A phenylalanine on one of the target's strands sits at the heart of this binding site, with a glycine-rich loop beside it and several charged side chains nearby. The target is a Tat pathway signal sequence domain protein from Selenomonas, or possibly one domain of it, and the binder is a nanobody. Nothing here is measured in the lab: structures and binding effects alike are computed predictions.

Target sequence: MKKIMAMSMLMFALAFNIYHTAEAVDLSYRGPTISYDEHSLYVIDRDRLEFRVVQFTGSGADTAWYQWRGEYVNNQPFVRVGILSNGEYHWRKYPVWGEEAPYGVIFRNVWKRVYGYGFS

Starting nanobody: QVQLQESGGGLVQAGGSLRLSCAASGTSLRIIFMGWYRQAPGKEREFVATIFSSGSTAYADSVKGRFTISRDNAKNTVYLQMNSLKPEDTAVYYCAVYEDGPRPGSKLYEYWGQGTQVTVSS

Structure prediction before any mutation:
Amino acid sequence: MKKIMAMSMLMFALAFNIYHTAEAVDLSYRGPTISYDEHSLYVIDRDRLEFRVVQFTGSGADTAWYQWRGEYVNNQPFVRVGILSNGEYHWRKYPVWGEEAPYGVIFRNVWKRVYGYGFS
Amino acid sequence: QVQLQESGGGLVQAGGSLRLSCAASGTSLRIIFMGWYRQAPGKEREFVATIFSSGSTAYADSVKGRFTISRDNAKNTVYLQMNSLKPEDTAVYYCAVYEDGPRPGSKLYEYWGQGTQVTVSS
Repeated sequence: MKKIMAMSMLMFALAFNIYHTAEAVDLSYRGPTISYDEHSLYVIDRDRLEFRVVQFTGSGADTAWYQWRGEYVNNQPFVRVGILSNGEYHWRKYPVWGEEAPYGVIFRNVWKRVYGYGFS
Repeated sequence: QVQLQESGGGLVQAGGSLRLSCAASGTSLRIIFMGWYRQAPGKEREFVATIFSSGSTAYADSVKGRFTISRDNAKNTVYLQMNSLKPEDTAVYYCAVYEDGPRPGSKLYEYWGQGTQVTVSS
């Protein structure tokens, strides 16, 4: 955690509360089963949302980190996705509203589970 | 370090039921999820079902409504109840267990069973 000791007690308490109420998200209707890891959830109001996603394939479970940091480019929201490969995270940004890659769809589903309303 | 013991496979007629079990021992870290995979002759291994420590579940589309995964946390054991079995379910079924790493960003530690044969006759 980048700021655990620097976080206010309120923000720290909110992160713990969200952490305890998170649940898996199943997106398997179009391919490999995808879930998020509820124990990895980190939330600071609407400005920061981070979580680990697990994709289940015949090879086992592959993981990726999603990081929302309020980033907009030309009025389009982007989420950062990090995939661990050979001991190193490879980070890329994906449009939240993109439909041709799974990342925006996964992010919006987790957003709705966490906040109780759709991303907008 | 984690050891898995699978049981419950066998021969059953189409429409029948079987219950698989997988007991995990030797854990030193938190098990995040446990699940089942299967491999039919001449095919790639495929995901079947998983259950998270929270009790949340995920299933492959091909088994939804027919298979139910559950766990007994006191025994560190996962079960797969397989109902309405079809010849297409014939495969070696593997248990897999995932332990969380010691810190955020660590990879999950992955352990596999030796497999148990399920054969569904028509």

Numbering runs sequentially along each chain, without an antibody scheme. That central residue, target Phe56, initially meets binder Phe33 in CDR1, Thr50 and Phe52 in CDR2, and Phe47 in the framework. In CDR3, Tyr98 lies against target Gly60 and Ala61, while Asp100 forms a salt bridge with target Arg52. Each variant is compared with the parent sequence, the best design up to that point.

F52Y/S56Y, a pair of swaps in CDR2, is predicted to be deleterious. In the parent, Phe52 rests against target Ala24, Ser35 and Phe56, and Ser56 also touches Ala24. The tyrosines add a hydroxyl at one position and a whole ring at the other. Crowding is plausible, but the variant has no reliable modelled placement to confirm it.

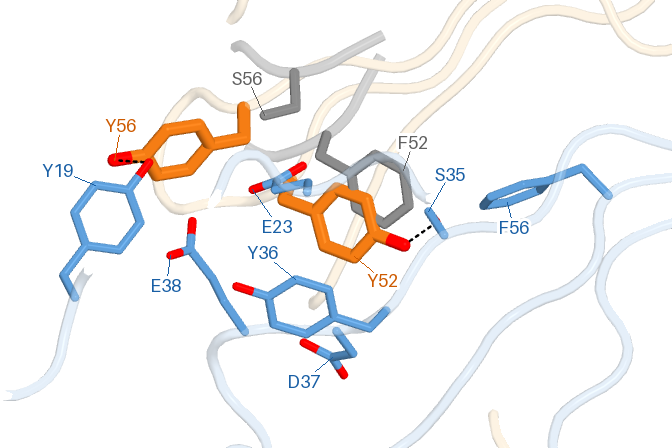
F52Y/S56Y near target Ser35, Tyr36 and Phe56, with old side chains in gray, new ones in orange and target residues in blue. Only one of the repeated predictions is pictured each time, with dashes for its possible hydrogen bonds; the text counts only contacts that most of the models share.

S56M/E110H is expected to reduce affinity. Methionine lengthens the small CDR2 residue beside target Ala24, and histidine replaces a CDR3 glutamate that only grazes the target's Ser59 to Ala61 stretch. The resulting complex is too uncertain to show which swap matters.

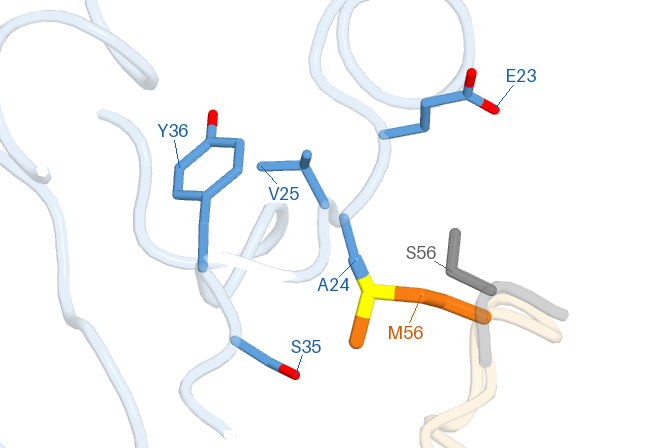
S56M beside target Glu23, Ala24 and Val25.

I32V/T50A/F52L/G105T is predicted to be beneficial and becomes the parent sequence. In CDR2, the smaller Ala50 and Leu52 both stay against target Phe56, and the leucine exchanges target Ala24 for Asp37. Val32 in CDR1 remains peripheral. In CDR3, Thr105 keeps the backbone hydrogen bond to target Tyr89 and adds packing against that ring and Trp65, which glycine lacked.

Elsewhere, binder Arg30 gains a salt bridge to target Asp37 while nearing the like-charged Arg52. Framework Tyr37 gains a hydrogen bond to the backbone of target Gly60, and framework Arg45 loses its packing against target Gly58. Trimming the centre may let the surrounding residues settle better, though no single swap can take the credit.

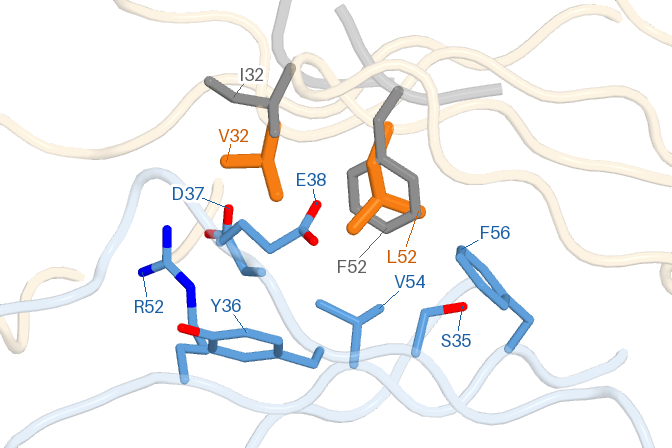
F52L and I32V with target Ser35, Asp37, Val54 and Phe56.

F33M/S53Y/Y98E/S106Y is far inferior by the score. It removes the Phe33 ring from target Val54, Phe56 and Ala61, and puts a charge where Tyr98 covers target Gly60 and Ala61. Tyrosines also replace Ser53, a hydrogen-bond partner of target His39, and the lightly engaged Ser106. No dependable binding mode emerges, perhaps because both original aromatic contacts go at once.

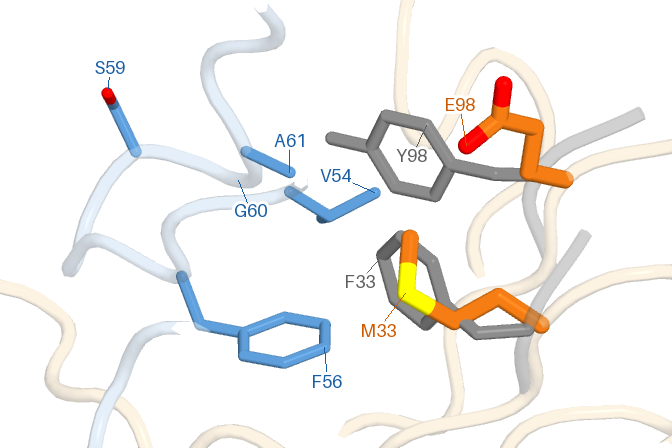
F33M and Y98E laid onto the parent's pose, near target Val54, Phe56, Gly60 and Ala61.

With R30Q/F33L/S54M/Y59F, the nanobody is expected to be a much weaker binder. Gln30 hydrogen-bonds to target His39 but cannot keep the salt bridge to Asp37. Leu33 reaches only target Phe56, letting go of Val54 and Ala61. In CDR2, Met54 gives up serine's hydrogen bond to target Glu38, and neighbouring Ser53 loses its bond to target His39. Binder position 59 is marginal either way. The cost probably combines thinner hydrophobic packing with lost polar contacts.

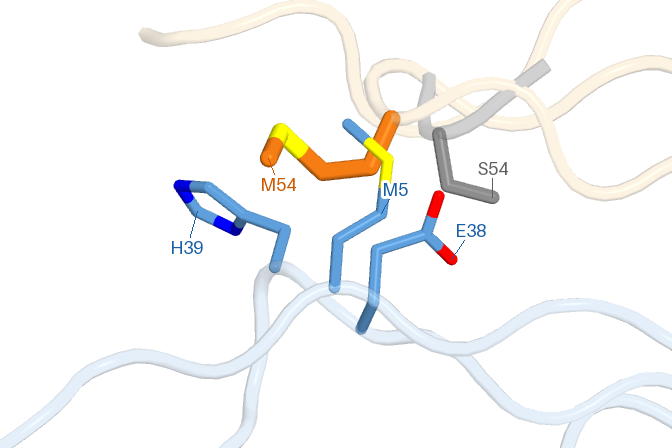
S54M beside target Glu38 and His39.

S56I/P104I is predicted to be deleterious. In this parent, Ser56 hydrogen-bonds to target Glu38, and the backbone of CDR3's Pro104 bonds to target Trp65. Each isoleucine keeps the same partner but merely leans against it. Nonpolar contact seems a poor substitute for these bonds, particularly beside a carboxylate.

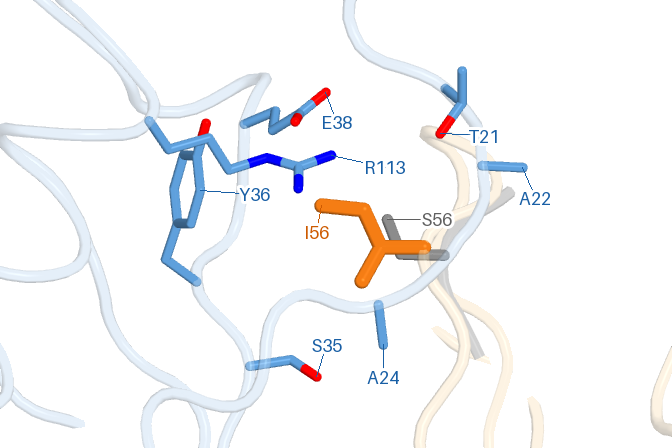
S56I with target Ala24, Tyr36 and Glu38.

R30G/F33N/L52A/S56N is expected to reduce affinity sharply. Glycine removes the arginine that pairs with target Asp37, while Asn33 and Ala52 take hydrophobic surface away from target Phe56. Asn56 alters the hydrogen-bond partner of target Glu38. The variant cannot be placed with confidence, so lost packing is only an inference from the parent's contacts.

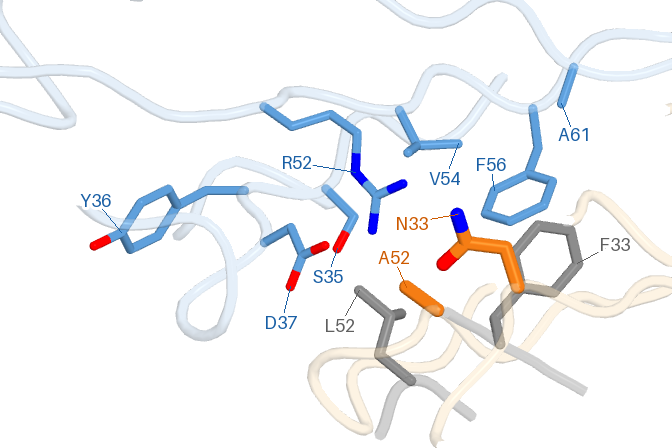
F33N and L52A around target Asp37, Val54 and Phe56.

The CDR2 pair L52R/S56L is predicted to be strongly deleterious. Leucine sat against target Ser35, Asp37 and Phe56, whereas the arginine turns to Glu38 and the backbone of Tyr36, and the whole nanobody shifts. Leu56 finds no lasting partner to replace serine's bond to target Glu38. Binder Asp100 ends up near the like-charged target Asp37, and binder Thr105 leaves target Trp65. A positive charge might seem suited to this acidic patch, but here it apparently fails to make up for the lost fit.

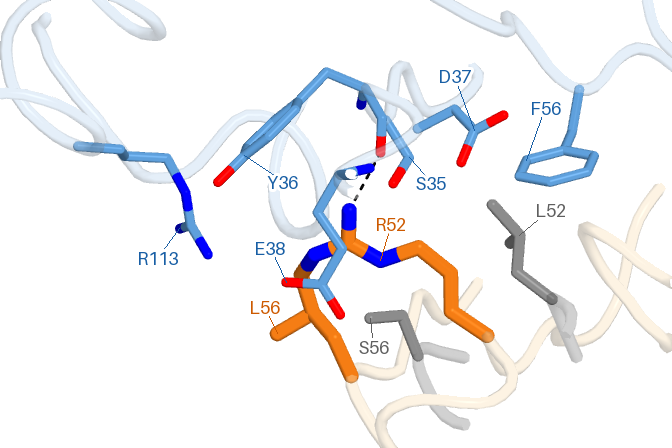
L52R/S56L with target Tyr36, Glu38 and Phe56.

S54G/S56Y is inferior by the score. Tyr56 does find partners, lying against target Tyr36, Glu38 and Arg113 and hydrogen-bonding to the arginine. However, both serine hydrogen bonds to Glu38 disappear, and Gly54 hardly reaches the target's helix. The new contacts appear to be worth less than the small polar ones they displace.

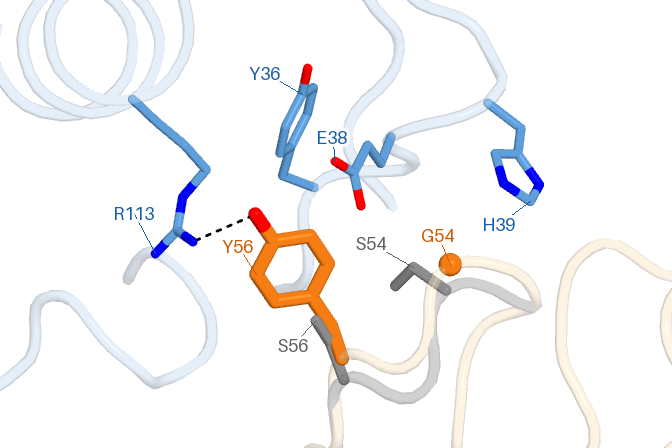
S54G/S56Y near target Tyr36, Glu38, His39 and Arg113.

V32D/S53T/S54D/T105R is expected to be a far weaker binder. Salt bridges form from binder Asp32, Asp54 and Arg105 to target Arg52, Arg113 and Glu50, respectively. Yet each new charge also approaches one of its own sign: target Asp37, Glu38 and Arg69, in the same order. Binder Arg30 loses its salt bridge, and positions 53 and 105 lose their hydrogen bonds to target His39 and Tyr89. On such a mixed surface, repulsion and broken bonds may outweigh new ion pairs.

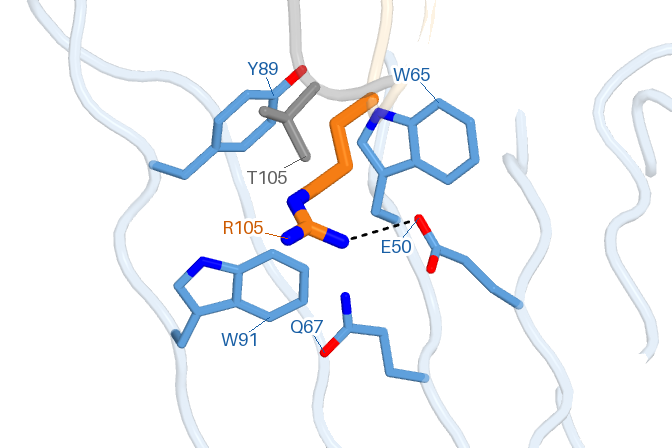
T105R among target Glu50, Trp65, Tyr89 and Trp91.

For F33M/A50T, the predicted effect is strongly deleterious. Both positions touch target Phe56 in the parent, and the variant has no trustworthy docked arrangement. Threonine was accommodated at position 50 in the starting design, so suspicion falls more on exchanging a flat, rigid ring for flexible methionine, although the two swaps are not separated.

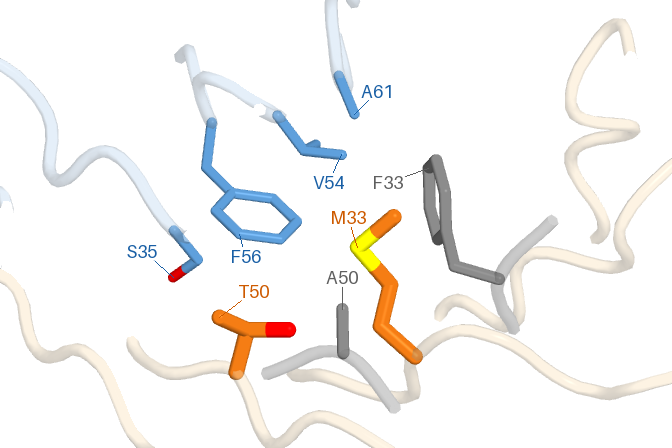
F33M/A50T with target Val54, Phe56 and Ala61.

D100E/T105R, both in CDR3, is expected to enhance affinity and is carried forward into the parent sequence. Arg105 adds a salt bridge to target Glu50 while preserving threonine's packing against Trp65 and Tyr89 and the backbone bond to Tyr89. Arginine suits such a spot, with a long stem to lie along rings and a charged tip to reach an acid. The longer Glu100 retains the bridge to target Arg52 despite nearing Asp37, and binder Val32 now rests against that aspartate. The earlier variant containing T105R lacked the Tyr89 contacts, which suggests that the arginine's value depends on its companions.

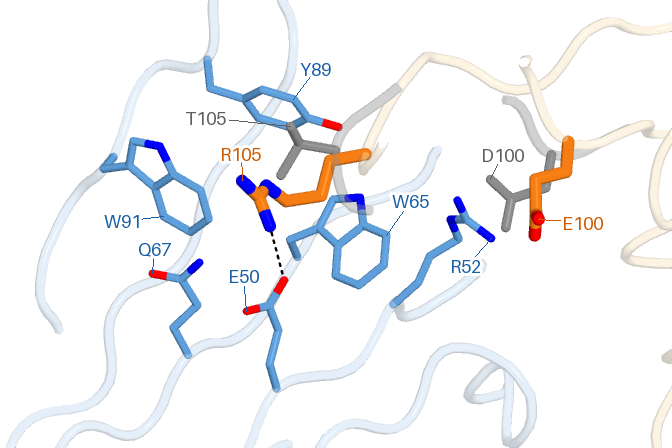
D100E/T105R with target Glu50, Arg52, Trp65 and Tyr89.

R105S/S106T is expected to give a weaker binder. Serine is too short to span target Glu50 and Trp65, and it only brushes Tyr89. Thr106 is more engaged than the serine it replaces, hydrogen-bonding to target Tyr89 and, through its backbone, to Arg52. Those bonds apparently do not repay the loss of the arginine.

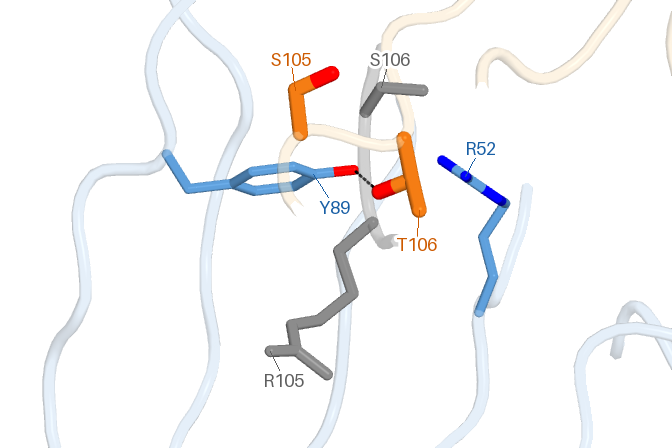
R105S/S106T beside target Arg52 and Tyr89, with the parent laid onto the variant's pose.

L52P/Y98L is markedly inferior by the score. Proline replaces the leucine lying against target Ser35 and Asp37, and may distort the CDR2 backbone. Leu98 has neither the ring that covers target Gly60 and Ala61 nor a hydroxyl to bond with the Ala61 backbone. Without a credible model of the complex, either explanation remains open.

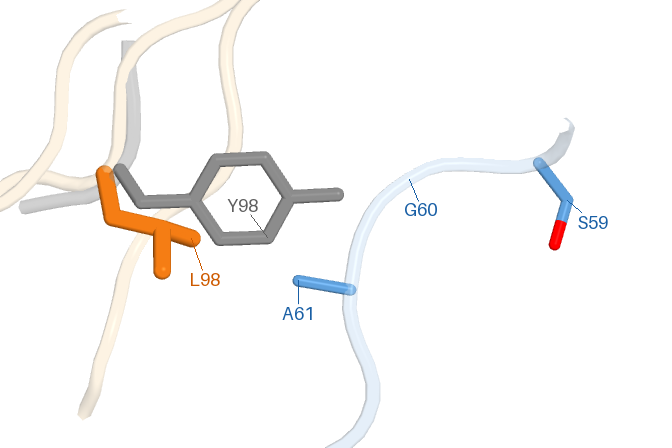
Y98L laid onto the parent's pose, beside target Ser59, Gly60 and Ala61.

R30P/A50T/L52W/Y98F is predicted to be deleterious. The hydrophobic centre survives: Thr50 touches target Phe56, and the broad Trp52 covers target Val54 and Phe56 as well as Ser35 and Asp37. Phe98 keeps tyrosine's packing but not its hydrogen bond. Pro30 abandons target Asp37 and His39, and framework Arg45 loses its bond to the backbone of target Ser59. Extra packing seems not to offset the polar losses.

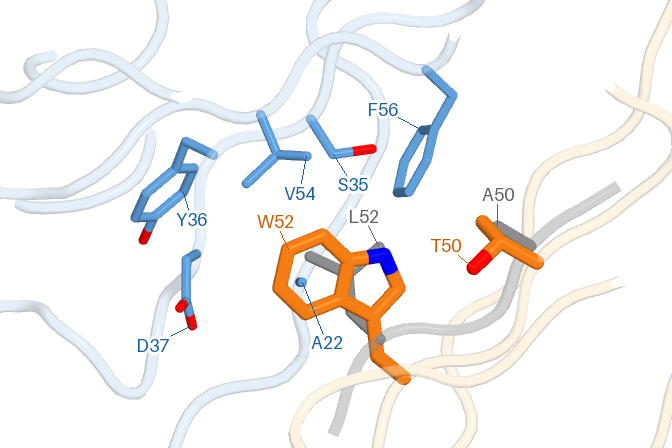
L52W and A50T with target Ser35, Asp37, Val54 and Phe56.

A50S/Y59S/Y98N/L108I is expected to reduce affinity greatly. Ser50 brings a hydroxyl to the contact with target Phe56, and Asn98 removes the ring from target Gly60 and Ala61. Ile108 reshapes a CDR3 side chain that meets target Arg52 and Thr63, while binder Tyr59 had little contact to lose. The modelled placement is unreliable, leaving the cause unresolved.

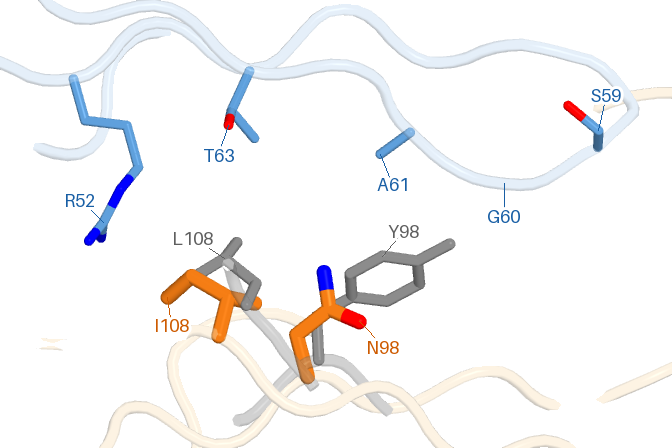
L108I and Y98N laid onto the parent's pose, near target Arg52, Gly60, Ala61 and Thr63.

The best design overall carries I32V/T50A/F52L/D100E/G105R. It is far superior to the starting nanobody by the score, and its interface is predicted with confidence.

Final sequence: QVQLQESGGGLVQAGGSLRLSCAASGTSLRIVFMGWYRQAPGKEREFVAAILSSGSTAYADSVKGRFTISRDNAKNTVYLQMNSLKPEDTAVYYCAVYEEGPRPRSKLYEYWGQGTQVTVSS

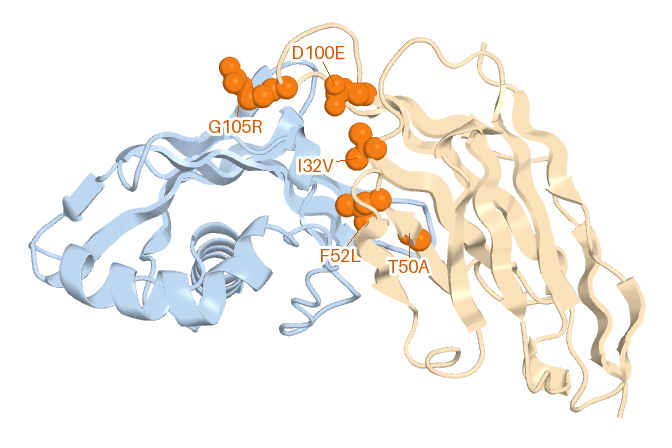
The final complex, with the target in pale blue, the binder in pale orange and side chains that differ from the start as orange spheres.

The predictions favor a binder that surrounds target Phe56 with well-fitted nonpolar groups and lays a ring against the Gly60 loop. That means Phe33 and Tyr98 on the binder, since every variant replacing either fares worse, supported by framework Tyr37, Arg45, Phe47 and Trp112. Compact Val32, Ala50 and Leu52 complete the centre. Because swaps always come in groups, these preferences for individual positions are inferences.

Around that centre, the predictions favor small serines at binder positions 53, 54 and 56, near the target's Glu38 and His39. They also favor Arg30, Glu100 and Arg105 paired with target Asp37, Arg52 and Glu50, with the binder's Arg105 lying along target Trp65 and Tyr89. They argue against removing the central rings, putting bulk in place of the CDR2 serines, and adding charges at the expense of existing packing and hydrogen bonds.